Minibinder mutations at a surface of nucleoside 2-deoxyribosyltransferase

The binder covers a surface formed mostly by the C-terminal part of nucleoside 2-deoxyribosyltransferase: a strand, a long loop mixing prolines with charged residues, a helix and the tail that follows it. A helix near the target's N-terminus borders the site. The 90-residue minibinder meets this surface with its strands and their adjoining loops.

Target sequence: MSKIFIICPVRNASEESNAYIRGYVERLEERGHKVHWPMRDTKQDDPTGGLMVCRDNFEAILAADEVHIFWDPESRGSRFDGGMLFALLRLGYRKKIVFINDVRPTPGKSFENIFLAIAGGFDLSR

Starting binder: MLKRAEVNDKYEIEVELDDLDEENLEEDLERIGEEIKEAYEERNDEFFDVKVVDVFQSEYDEDYYIVYLKAKDPDSLGTKTFVYIVKILD

All structures here are computed, and the changes in binding are estimated from them without any experimental test. Each trial mutates the current lead, meaning the best design so far, which is initially the starting binder. Mutations carry forward only when a variant becomes the lead.

Trial 1, D9G+V83P, is predicted to weaken binding greatly. In the current lead, binder Val83 rests against target Pro105 and Leu116 and shares a backbone hydrogen bond with Leu116, while binder Asp9 contacts target Phe122 and Arg126. The variant cannot be placed reliably on the target. Proline lacks a backbone NH and may distort the strand, and glycine may loosen the loop, but their effects are not separated.

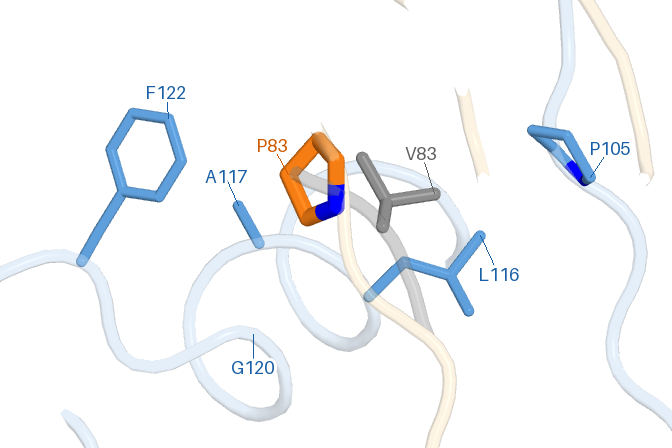
V83P near target Pro105, Leu116 and Ala117, with the old side chain in gray, the new one in orange and target residues in blue. Throughout, dashed lines are the polar contacts of just the one model drawn; the description keeps to bonds found in a majority of the models.

In trial 2, D9L+D75E is also predicted to weaken binding sharply. The backbones of binder Asp9 and Asp75, both in loops, hydrogen-bond to target Arg126 and Arg31 respectively. New side chains could in principle preserve such bonds, so the old contacts do not explain why no dependable complex emerges.

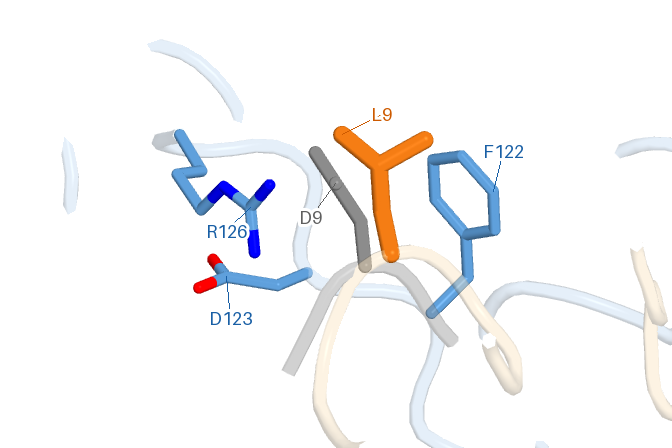
D9L beside target Phe122, Asp123 and Arg126.

Y68A+Y84E, in trial 3, is predicted to weaken binding. Binder Tyr68 hydrogen-bonds to target Asp102 and lies against Arg104 and Pro105, while binder Tyr84 covers target Gly120. The variant's placement is uncertain, but removing both rings from these strands plausibly costs close packing.

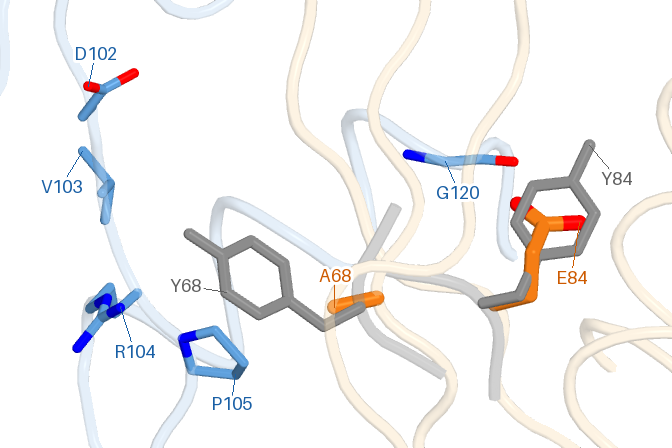
Y68A+Y84E with target Asp102, Arg104, Pro105 and Gly120.

Trial 4 makes F82N+Y84L, which is predicted to weaken binding severely. Binder Phe82 and Tyr84 together cover target Ala119 and Gly120 at the end of a helix. Such small residues leave a shallow surface that may suit broad rings better than an amide or a branched chain, though the variant gives no trustworthy structure to check.

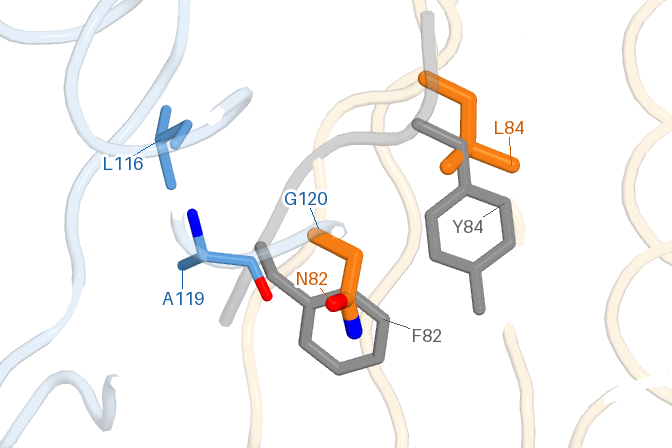
F82N+Y84L near target Leu116, Ala119 and Gly120.

With S76I in trial 5, predicted binding is essentially unchanged. Binder Ser76, in a loop, has no consistent partner, whereas isoleucine reaches target Val98. Meanwhile binder Lys80 loses Val98 and binder Leu77 loses target Arg27, so the gain and losses may cancel. The mutation is not kept.

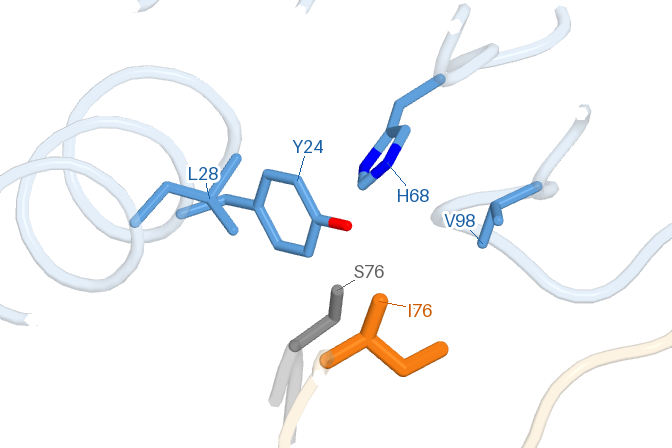
S76I with target Tyr24, Leu28 and Val98.

Trial 6, F82V+Y84F, is predicted to weaken binding by a wide margin. No reliable arrangement replaces the old contacts with target Ala119 and Gly120. Both binder positions remain hydrophobic, so that property alone seems insufficient. The missing ring at 82, the missing hydroxyl at 84, or both could be responsible.

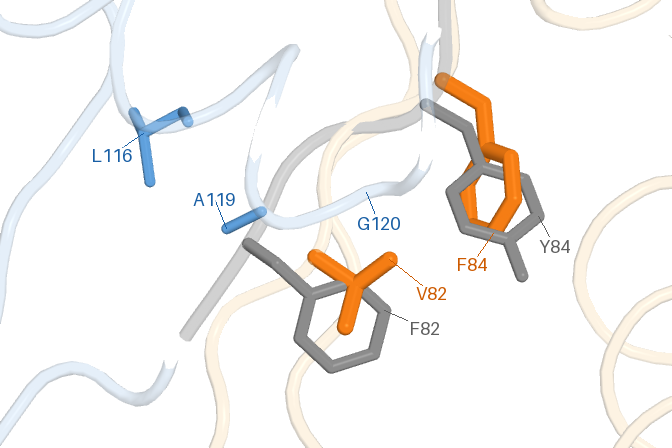
F82V+Y84F near target Leu116, Ala119 and Gly120.

For Y68Q+S76E, trial 7, the prediction is weaker binding. Binder Gln68 keeps target Pro105 and hydrogen-bonds to the backbone of Val103, but gives up tyrosine's contacts with Asp102 and Arg104. Binder Glu76 only grazes target Tyr24 and Arg31. Elsewhere, binder Asn8 loses its hold on target Gly121 and Asp123, and new contacts with target Pro107 apparently do not compensate.

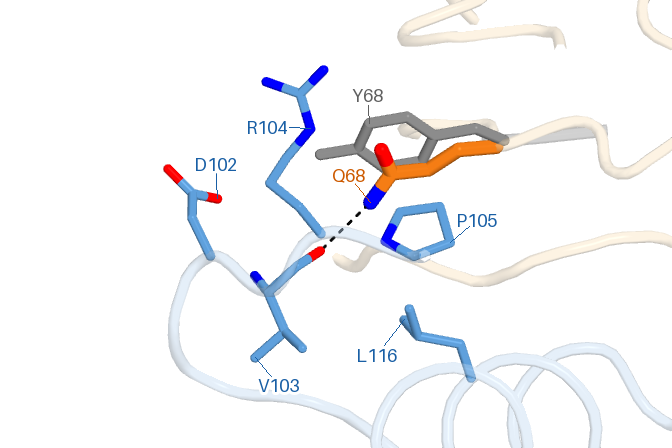
Y68Q beside target Asp102, Val103, Arg104 and Pro105.

In trial 8, Y68I+L77R is predicted to weaken binding greatly. Isoleucine cannot reproduce binder Tyr68's hydrogen bond to target Asp102, and arginine brings positive charge to where binder Leu77 touches target Arg27 and Arg31. Repulsion is plausible, but the variant's position is too uncertain to confirm it.

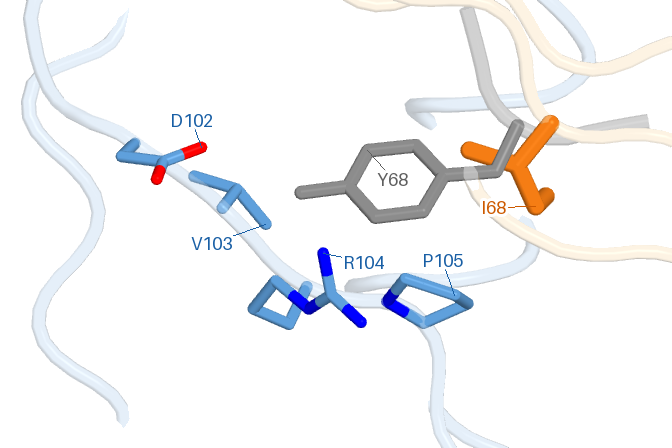
Y68I with target Asp102, Val103, Arg104 and Pro105.

P74E, in trial 9, is predicted to weaken binding. Binder Pro74 has no persistent target contact and the variant has no well-defined placement, so contacts offer no explanation. Proline may help shape the loop that carries binder Asp75 and Leu77.

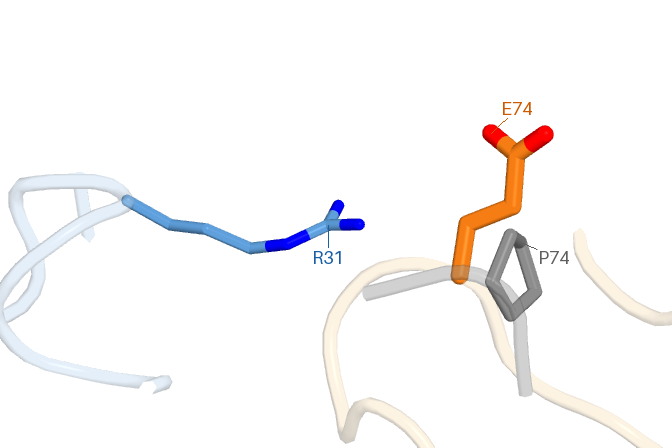
P74E near target Arg31.

Trial 10, D9N, is predicted to strengthen binding greatly and becomes the current lead. Binder Asn9 retains aspartate's contacts with target Phe122 and Arg126 and adds a hydrogen bond to the backbone of target Asp123. Asparagine is similar in size but neutral, and can donate a hydrogen bond, which probably suits a site beside an acidic residue. The glycine and leucine tried here earlier offer no side-chain donor. Binder Asp75 also replaces Leu77 in leaning against target Arg31.

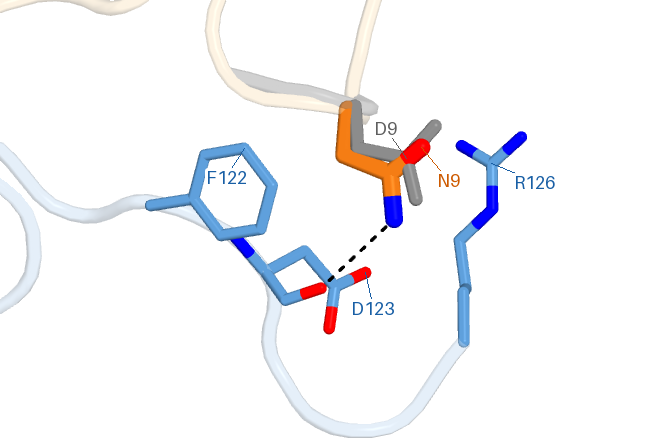
D9N beside target Phe122, Asp123 and Arg126.

E59Q, in trial 11, leaves predicted binding about level and is not retained. Either side chain in this binder loop only brushes target Pro107 and Gly108, suggesting that its charge matters little. Binder Tyr60 loses contact with target Lys109 at no evident net cost.

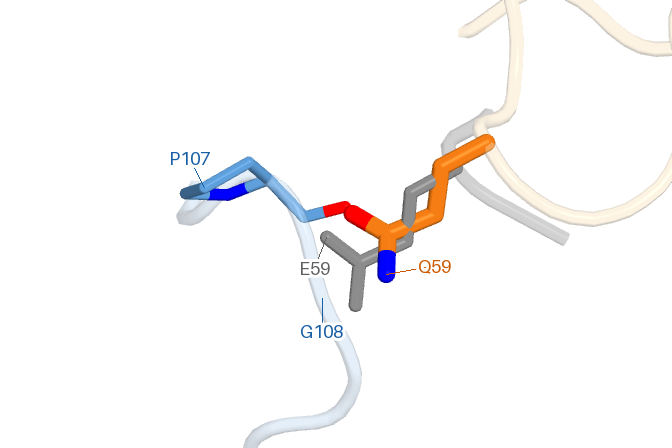
E59Q near target Pro107 and Gly108.

Trial 12 makes I66V+L77V, which is predicted to weaken binding. Binder position 66 loses its faint contact with target Thr106 and Asn113, while binder position 77 keeps target Arg27 but no longer reaches Tyr24. Other contacts appear, including binder Phe47 against target Lys96, yet the shorter side chains may fill the interface less well.

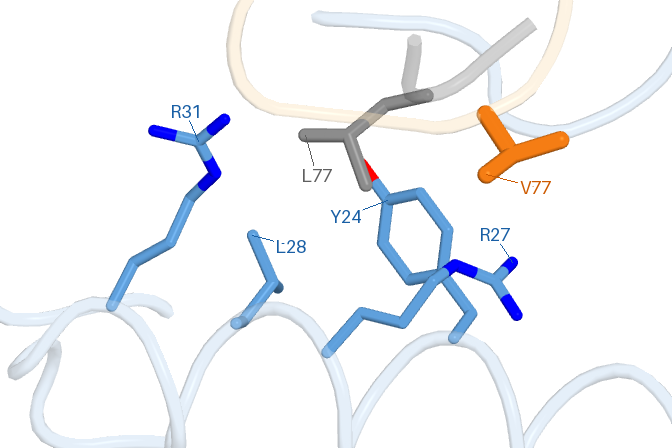
L77V with target Tyr24, Arg27, Leu28 and Arg31.

In trial 13, D54E+T81Y is predicted to strengthen binding greatly, and both mutations join D9N in the current lead. Binder Asp54 hardly reaches target Arg104, whereas the longer glutamate forms a salt bridge with it. Binder Thr81 touches target Leu116, but Tyr81 instead lies along target Phe99, Ile100, Asn101 and Asp102 and pairs its backbone with that of Phe99. Contacts with target Thr106 and Pro107 also grow, although binder Lys70 loses its salt bridge to target Asp102. Better reach and broader packing may both contribute, and neither mutation is tested alone.

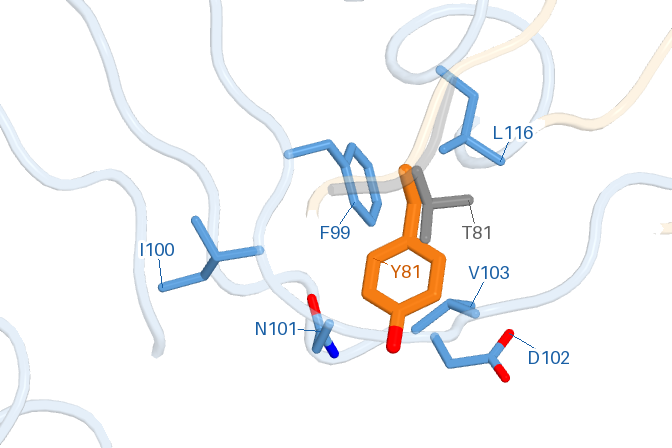
T81Y with target Phe99, Ile100, Asn101, Asp102 and Leu116.

Y81E, in trial 14, is predicted to weaken binding sharply. Binder Glu81 hydrogen-bonds to the backbone of target Val103, but loses tyrosine's contacts from Phe99 through Asn101 and sits close to the negatively charged Asp102. Binder Lys80 also ends up near target Lys96, another like-charged pair. Lost packing and repulsion probably act together.

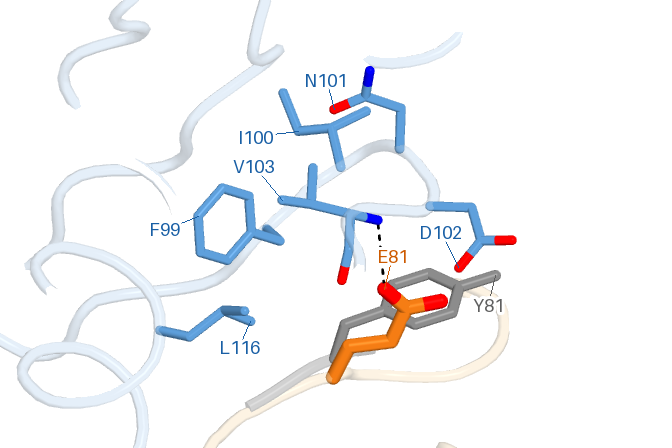
Y81E with target Phe99, Asp102 and Val103.

Trial 15, K80I+I85R, is predicted to weaken binding. Binder Lys80 spans target Tyr24, Val98 and Ile100, of which isoleucine keeps only Val98. On the same binder strand, Arg85 retains target Phe122 but loses Ala117. The binder shifts, and its Asn8 loses contacts from target Gly120 through Phe122. Shorter reach at 80 or charge in the nonpolar site at 85 could underlie the movement.

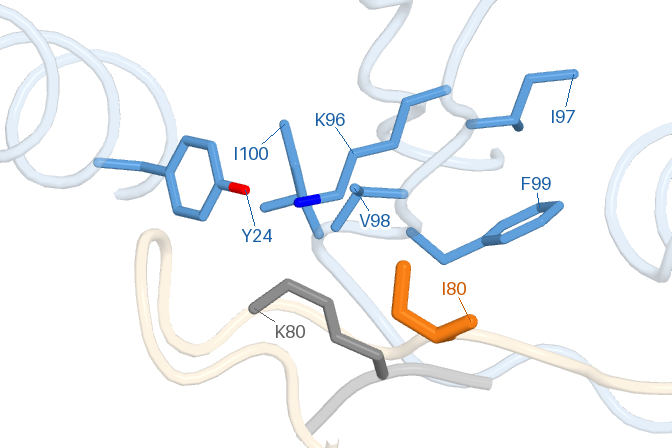
K80I near target Tyr24, Val98 and Ile100.

With N8I+Y60W in trial 16, binding is predicted to weaken. Binder Asn8 hydrogen-bonds to the target backbone at Gly120 and Asp123, and binder Tyr60 rests on target Gly108 and Lys109. Neither replacement maintains a target contact. The binder moves, and its Asn9 and Lys10 also lose hydrogen bonds to the target's tail. Isoleucine's lack of a polar group and tryptophan's bulk are both possible causes.

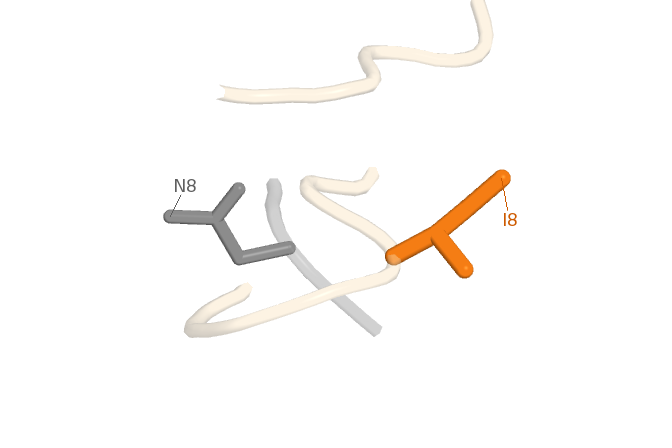
N8I with the old binder overlaid on the new pose and no target residue near enough to draw.

N8M+Y60Q, in trial 17, is predicted to weaken binding severely. Again both binder positions disengage, the binder shifts, and neighboring hydrogen bonds to the target's tail disappear. Methionine, like isoleucine, cannot replace asparagine's side-chain bond to target Gly120. This is consistent with a need for the amide, although binder Tyr60 is also removed in both trials.

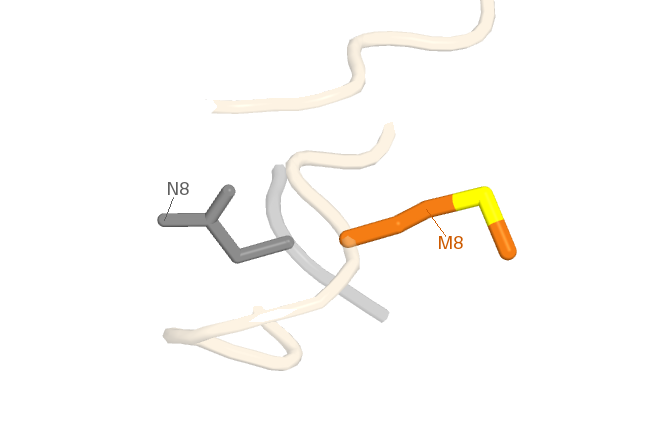
N8M with the old binder overlaid on the new pose and no target residue within drawing range.

In trial 18, F56Y is predicted to weaken binding greatly. Binder Phe56 extends from a strand to sit against target Pro105, Thr106 and Pro107. Tyrosine adds only a hydroxyl, yet the variant cannot be positioned reliably. This proline-rich patch may lack either the room or a hydrogen-bond partner for that group.

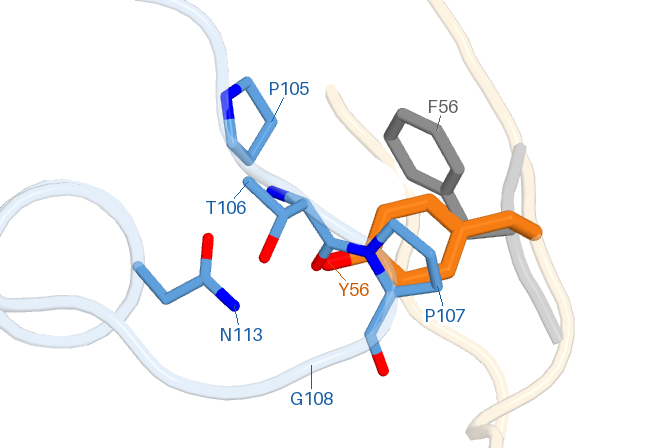
F56Y overlaid on the earlier design's pose, near target Pro105, Thr106 and Pro107.

The best design overall is the lead from trial 13, D9N+D54E+T81Y, which is predicted to bind far more strongly than the starting binder and has a confidently modeled interface.

Final binder: MLKRAEVNNKYEIEVELDDLDEENLEEDLERIGEEIKEAYEERNDEFFDVKVVEVFQSEYDEDYYIVYLKAKDPDSLGTKYFVYIVKILD

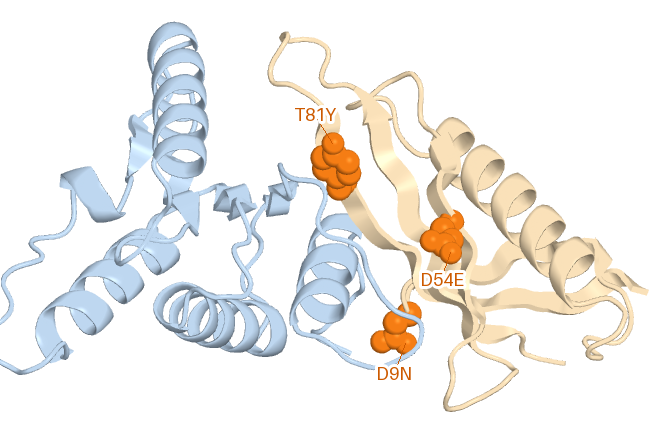
The whole final complex, with the target in pale blue, the binder in pale orange and side chains that differ from the start as orange spheres.

The predictions favor a binder that combines hydrogen bonds to the target's backbone with aromatic packing. At the target's tail, they favor asparagine at binder position 9 and probably at 8. Along the target's strand and long loop, they favor binder Tyr81 beside Phe99 through Asp102, binder Glu54 within reach of Arg104, and binder Phe56 against the prolines. Paired mutations give less direct support for keeping binder Tyr60 and Tyr68 on that loop, Leu77 and Lys80 near target Tyr24, and the binder's Phe82, Val83, Tyr84 and Ile85 over the target's C-terminal helix.

The clearest things to avoid in the binder are an acid at 81 beside target Asp102, a ring hydroxyl at 56, and glutamate in place of Pro74. The paired trials also suggest avoiding proline at 83, smaller side chains at 68 and 82, nonpolar replacements at 8 and 9, and arginine at 77 or 85.